Researcher: The target is a TatD-related deoxyribonuclease from Treponema: MFCDSHLHIAECEDFVPAHFCCSCAHSKEEFFIQEEIALKSGGKVLCAFGLHPQKTLLENIDFLESLLVQKRILAVGETGFDFFTPELKSCEVQQKKAFEMCLELATEHKVSLVIHDRKALDLVFFYSSALKKCTSVVFHSFAFTARDAVSILNHGINAYFSFGKPLMNGNKKSIGCVKELPLERILLETDAPYQTSKGEEKTSPLQIKQVYEKTCEIRGMNMEELENCVLKNFFNAFGIAGNIF

The starting design is a 71-residue minibinder: SKNLSKAERKEERRIKRAADLRYELLLAQYQLIVLQDELAKAGGNSEDLKRQIRETQAKIAETERQLAAVQ

This is the structural model for those sequences.
Amino acid sequence: MFCDSHLHIAECEDFVPAHFCCSCAHSKEEFFIQEEIALKSGGKVLCAFGLHPQKTLLENIDFLESLLVQKRILAVGETGFDFFTPELKSCEVQQKKAFEMCLELATEHKVSLVIHDRKALDLVFFYSSALKKCTSVVFHSFAFTARDAVSILNHGINAYFSFGKPLMNGNKKSIGCVKELPLERILLETDAPYQTSKGEEKTSPLQIKQVYEKTCEIRGMNMEELENCVLKNFFNAFGIAGNIF
Amino acid sequence: SKNLSKAERKEERRIKRAADLRYELLLAQYQLIVLQDELAKAGGNSEDLKRQIRETQAKIAETERQLAAVQ
């Protein structure tokens, strides 16, 4: 059984859910499409909603809270920081405000927090005291070193690190992480329909298989061993293991 | 809040009940998927897994019925 820890299923045309996945929405319209797919999936699609750092829509905070009260999501996300461009960096104050609101709600409602972080790792450590209180923290498409990941764990954060198509594109940091991190902290993803390879218009959620195959190659594992480990990690990361196992 | 009318308090209880049932349904669906995968790995040769699948399917059906009644 494959688990895709991060995709945007409302934007994945003609995909019928065939494996576990966590889907993140950032608008009401996207969430309603995602939720309809999740209801038809027989429990394969886990819904998340958050205030994305690339476009922080603070007016969505009331909707996010209503989803948590109604138990329509098991994760708050995608949220966090993106300093990849000067334009995004200039929005740091608003990104911090949105992140703090998401972090507080995730902690209050005891759901996982899904973090997007690009070039802003210092803020993870700045918020470490609050992040320690989260049930779990999922770093979507983790963009830093294995040493950075270990440091996050050593700060007492119940962290999971998700890796995707950068593994197949030769990204040295993600390959190093998959090779060296504790296996129980590894998640795998597609970020479908995004993170396209050269010559590809859209990433398919079915490419989760190739992410698993690359991970097996890097760690020297067989597929069944990896599937069993990542399934356990996925359920632990999203707070569902206590009722199934 | 304490300022809610009787009708508003009734609606709030209905919303909470629906939320709790929705969560129970989700967990039962996850359990069913895991049990079906375990049975397939056992080559279909586990009467204990077959029994657990049947019980979980019954839990899903009952939870769906209760959810429909409150929505």

Where do they meet?

Modeller: The binder's first helix lies across a largely hydrophobic target patch that includes Phe20, Leu74, Phe235, Ile240 and Phe245, bordered by Gly42, Gly43, Gln70 and Lys71. The structures and binding effects here are all computed, not measured.

Researcher: Would swapping binder Val34 to Ile give me a better binder?

Modeller: Yes, a better one is predicted, and it becomes the incumbent, the design we build on. Valine touches target Phe235 and Phe245, while isoleucine meets Phe20, Leu231 and Phe235. Its extra carbon may fill this hydrophobic spot more fully.

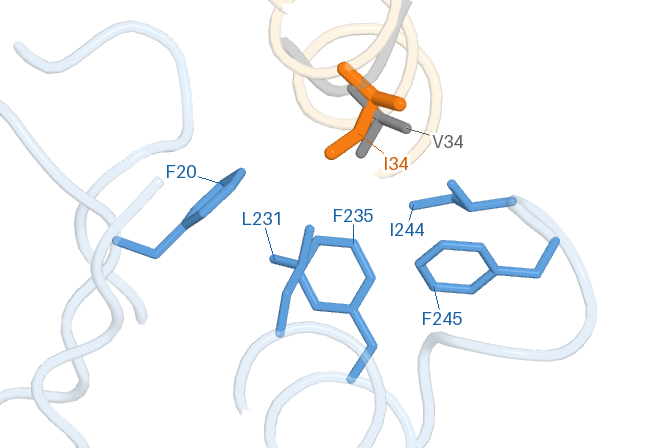
Val34 to Ile, with the old side chain gray, the new one orange, and target residues including Phe20, Leu231 and Phe235 blue. The close-ups each come from a single predicted structure, whose polar contacts are dashed; the text counts only contacts that most of the models share.

Researcher: Say whether Gln29 to Ile raises binding.

Modeller: It doesn't; predicted binding falls sharply, so glutamine stays. Glutamine lies against target Gly42 and Gly43, whereas isoleucine only grazes Gly42, and binder Leu27 and Ile34 also lose contacts. A side chain that branches so near its backbone may fit poorly here.

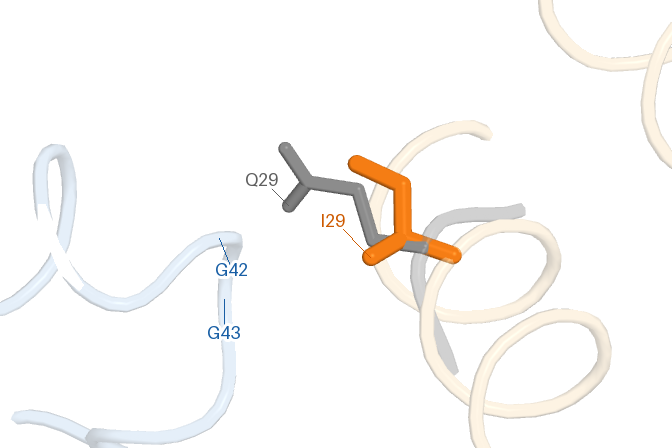
Gln29 to Ile beside target Gly42 and Gly43.

Researcher: Does the design with Ala19 to Gly and Leu27 to Phe bind more tightly than the incumbent?

Modeller: Yes, more tightly in the prediction, and both swaps carry forward. Glycine largely withdraws from target Gln70 and Lys71, while phenylalanine keeps leucine's contact with target Asn243 and adds Leu74 and Ile240. Binder Tyr23 also gains a hydrogen bond to the target's Ile73 backbone. The ring may bury more hydrophobic surface, but neither swap can be credited alone.

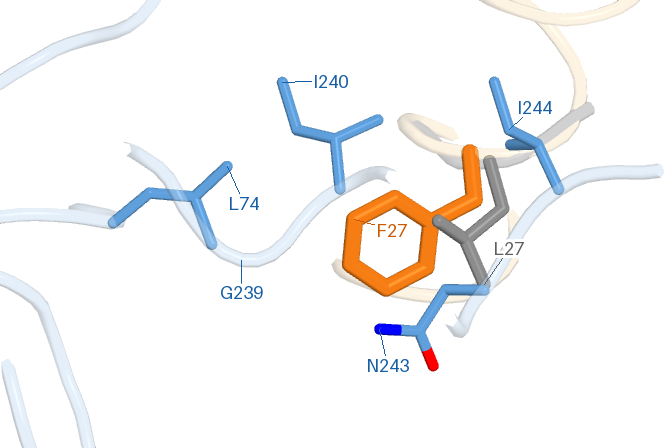
Leu27 to Phe near target Leu74, Ile240 and Asn243.

Researcher: Would ordering Tyr30 to Ile improve on what I have now?

Modeller: Yes, a far better binder is predicted, and it becomes the incumbent. Isoleucine keeps tyrosine's contacts with target Phe20, Gly43, Phe235 and Ile240, though it loses a hydrogen bond to the Gly43 backbone. The smaller side chain may let the helix seat better: binder Leu26 now reaches target Leu46, and binder Gln31 hydrogen-bonds to the target's Phe245 backbone.

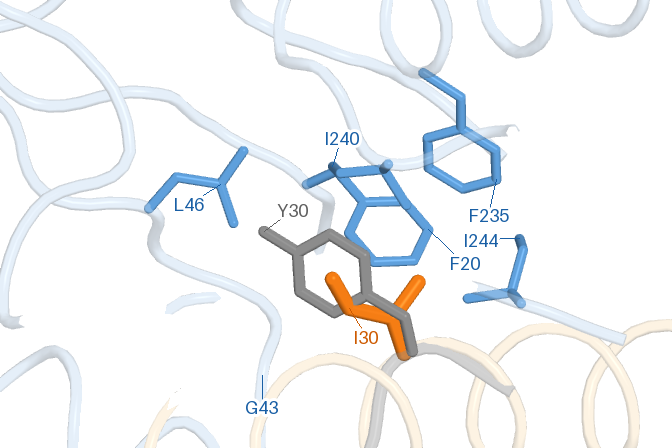
Tyr30 to Ile among target Phe20, Gly43, Phe235 and Ile240.

Researcher: Tell me whether Gly19 to Gln raises binding.

Modeller: It doesn't; it greatly lowers predicted binding, and glycine stays. Glutamine presses against target Gln70 and Lys71, which glycine hardly reaches, and hydrogen-bonds to the Val69 backbone. Yet binder Leu26 and Leu35 lose contacts, so bulk here may shift the rest of the helix.

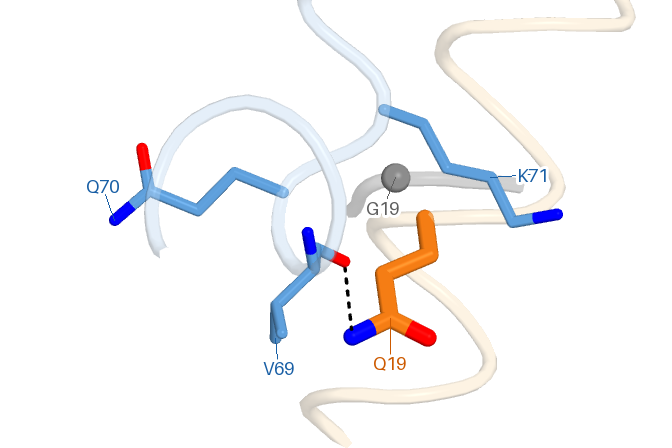
Gly19 to Gln beside target Val69, Gln70 and Lys71.

Researcher: Does the Gln29 to His design bind more tightly than the incumbent?

Modeller: No, about as tightly by prediction, so it isn't kept. Either side chain rests on target Gly42, and added contacts from binder Gln31 and Ile34 bring no evident benefit.

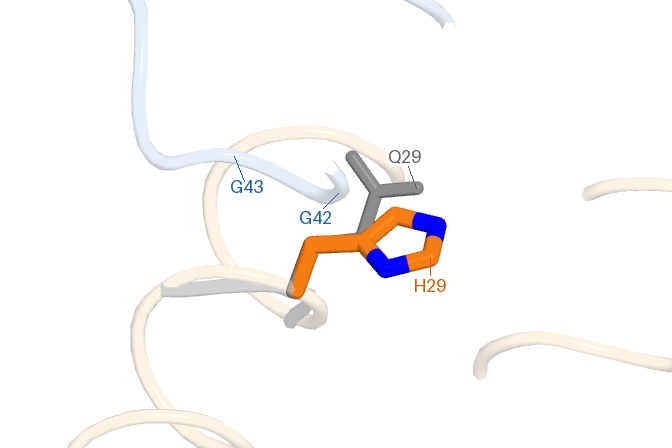
Gln29 to His beside target Gly42 and Gly43.

Researcher: Would Asp20 to Tyr give me a better binder?

Modeller: No, an equivalent one is expected, and aspartate stays. Its salt bridge to target Lys71 gives way to a glancing touch. That bridge may be worth little, as is common for charge pairs exposed to water.

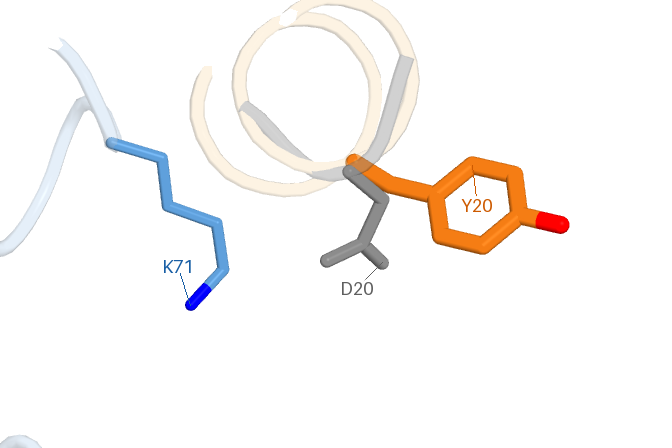
Asp20 to Tyr near target Lys71.

Researcher: Say whether Gln29 to Tyr with Ile34 to Val raises binding.

Modeller: It doesn't; modelled binding is flat, and neither is kept. Tyrosine takes over the contact with target Gly42, and valine still meets target Phe235 and Phe245. Position 29 seems to have room for a ring.

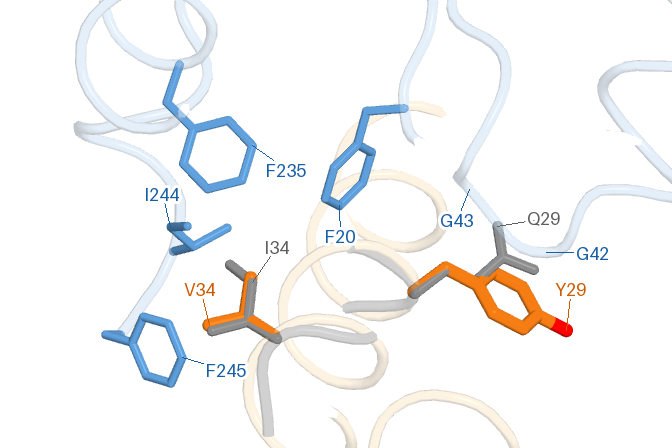
Gln29 to Tyr and Ile34 to Val, with target Gly42, Gly43, Phe235 and Phe245.

Researcher: Does the Arg22 to Pro design bind more tightly?

Modeller: No, it is predicted to bind less tightly, so arginine stays. A hydrogen bond to the target's Gln70 backbone is replaced by contact with Lys71. Proline also tends to disrupt helices, and either effect could explain the loss.

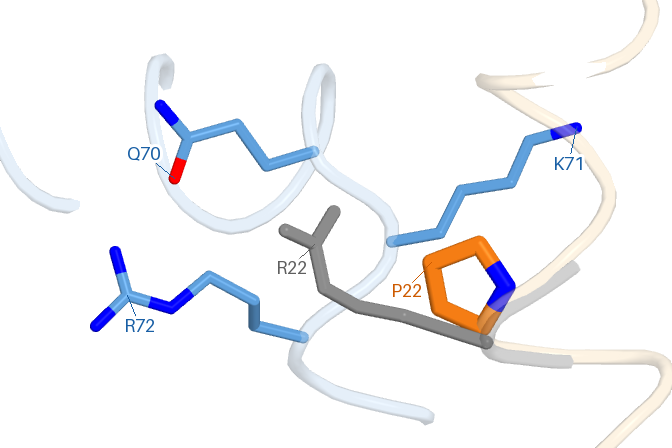
Arg22 to Pro beside target Gln70, Lys71 and Arg72.

Researcher: Would I get a better binder by ordering Asp20 to Asn?

Modeller: No, the prediction is an equivalent binder, and the incumbent stands. The neutral amide loses the salt bridge and scarcely meets target Lys71, again suggesting that this charge is dispensable.

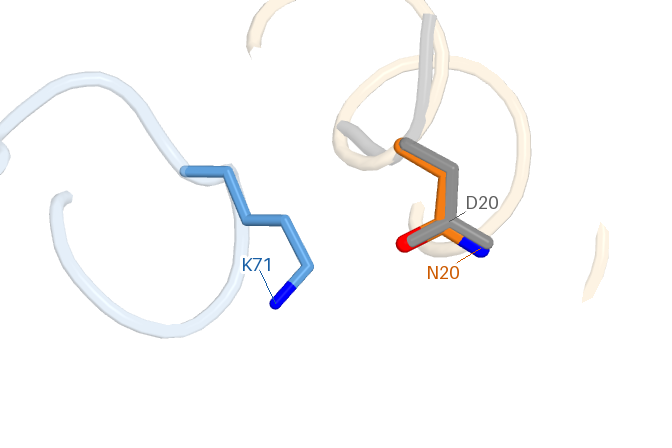
Asp20 to Asn near target Lys71.

Researcher: Tell me whether Phe27 to Tyr raises binding.

Modeller: It doesn't; predicted binding is level, and phenylalanine stays. Both rings touch target Ile240 and Asn243, and tyrosine adds Ile244. Binder Gln31 moves its hydrogen bond from the backbone of target Phe245 to that of Asn243, so gains and losses may cancel.

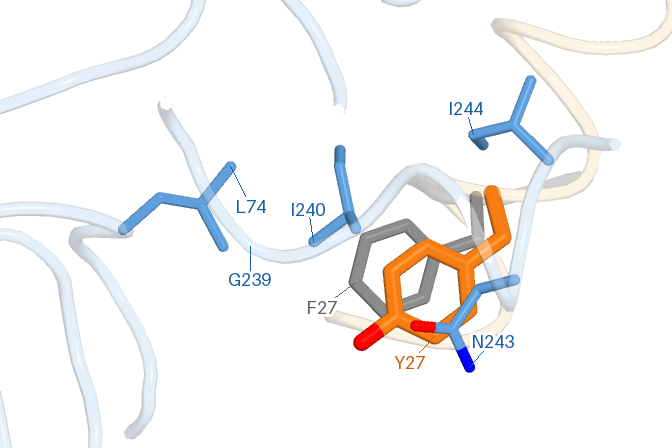
Phe27 to Tyr near target Ile240, Asn243 and Ile244.

Researcher: Does the design with Ile34 to Val alone bind more tightly than the incumbent?

Modeller: No, just as tightly in the model, so isoleucine stays. Both contact target Phe235 and Phe245. Isoleucine's earlier advantage may depend on its neighbours, since its contacts with target Phe20 and Leu231 disappear with the Tyr30 to Ile swap.

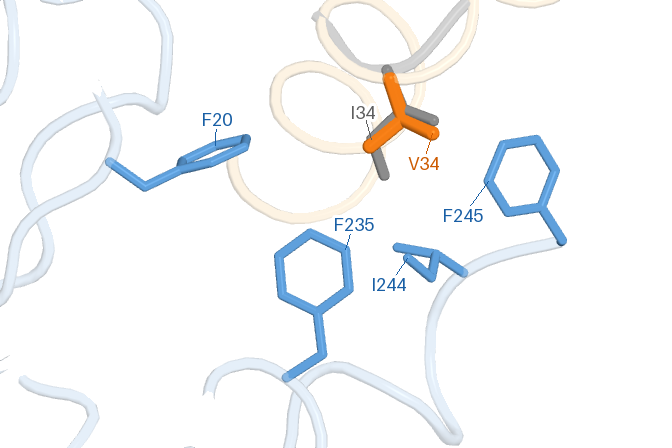
Ile34 to Val among target Phe20, Phe235 and Phe245.

Researcher: Would Tyr23 to Met with Ile30 to Leu give me a better binder?

Modeller: No, a worse one is predicted, and neither is kept. Methionine still touches target Lys71 and Leu74 but loses the hydrogen bond to the Ile73 backbone. Leucine trades target Phe235 for Ile244, and binder Gln31 lets go of target Phe245. Either swap could be responsible.

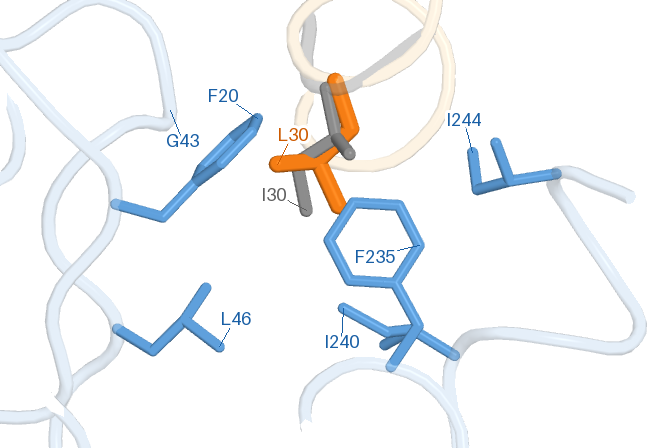
Ile30 to Leu among target Phe20, Phe235, Ile240 and Ile244.

Researcher: Say whether Asp20 to Glu with Tyr23 to Glu raises binding.

Modeller: It doesn't; computed binding is flat, and the incumbent stands. Binder position 20 loses its salt bridge, and position 23 keeps target Lys71 but loses Leu74 and the Ile73 hydrogen bond. The contacts don't explain why this costs so little. It hints that leucine at 30 is the liability in the previous pair, without proving it.

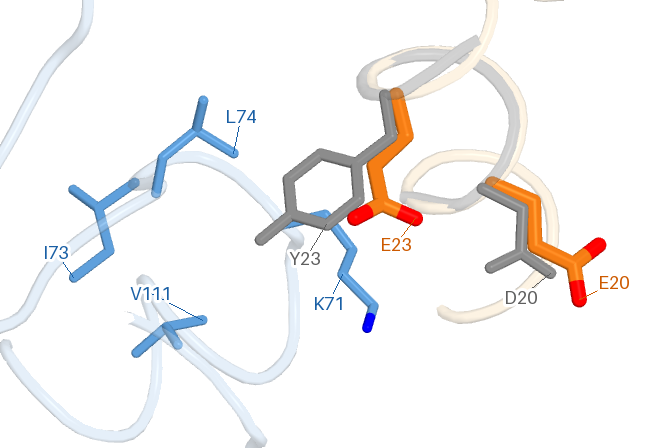
Asp20 to Glu and Tyr23 to Glu, with target Lys71, Ile73 and Leu74.

Researcher: Does the Ile33 to Ser design bind more tightly?

Modeller: No, it is expected to bind about as tightly, so isoleucine stays. Serine keeps target Phe20 and gives up Gly43 and Lys44, but its new hydrogen bond to the target's Gly42 backbone may compensate.

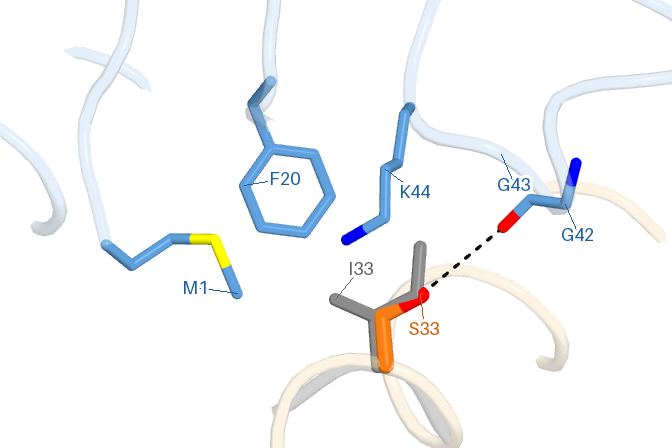
Ile33 to Ser near target Phe20, Gly42, Gly43 and Lys44.

Researcher: Would ordering Leu26 to Tyr give me a better binder?

Modeller: No, an equivalent one is predicted, and leucine stays. Both lie against target Gly43, Leu46 and Leu74, so the larger ring finds no new partner.

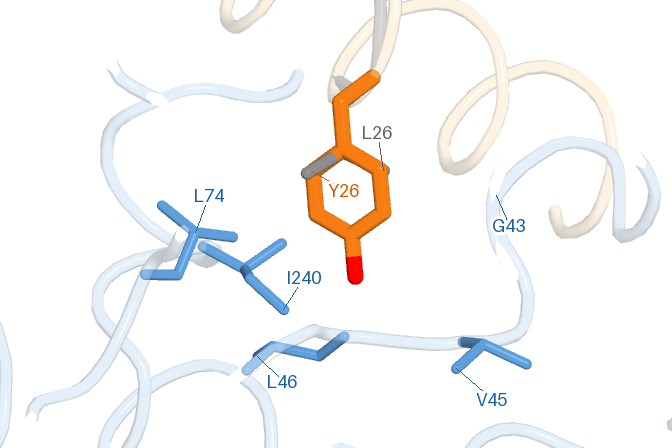
Leu26 to Tyr near target Gly43, Leu46 and Leu74.

Researcher: Which design is best overall?

Modeller: The one carrying Ala19 to Gly, Leu27 to Phe, Tyr30 to Ile and Val34 to Ile. It has a confidently modelled interface and is predicted to bind far better than the start: SKNLSKAERKEERRIKRAGDLRYELLFAQIQLIILQDELAKAGGNSEDLKRQIRETQAKIAETERQLAAVQ

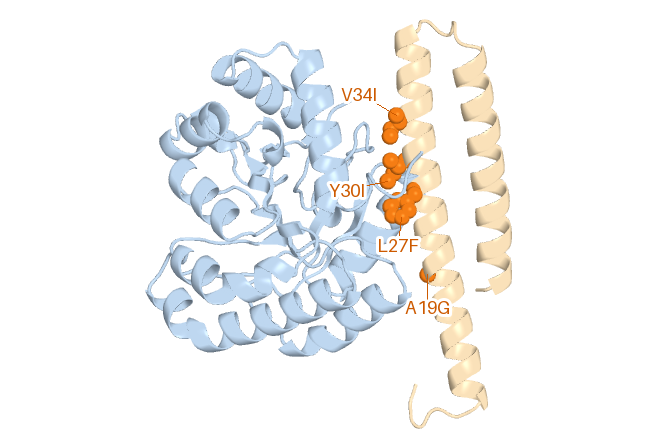
The final complex, with the target pale blue, the binder pale orange, and side chains that differ from the start as orange spheres.

Researcher: What does this target want from a binder?

Modeller: The predictions favor a helix whose hydrophobic face, built on binder positions 26, 27, 30 and 34, covers the target from Leu74 across Phe20 and Ile240 to Phe235 and Phe245. The clearest preference is isoleucine over tyrosine at 30. Phenylalanine or tyrosine suits 27, alongside glycine at 19. Leucine or tyrosine serves at 26, and isoleucine or valine at 34 once 30 is isoleucine.

Around that face, binder Arg22 and Gln31 hydrogen-bond to the target's backbone, while positions 20 and 33, and possibly 23, tolerate change. The predictions argue against glutamine's bulk at 19, proline at 22, isoleucine at 29, and methionine at 23 combined with leucine at 30.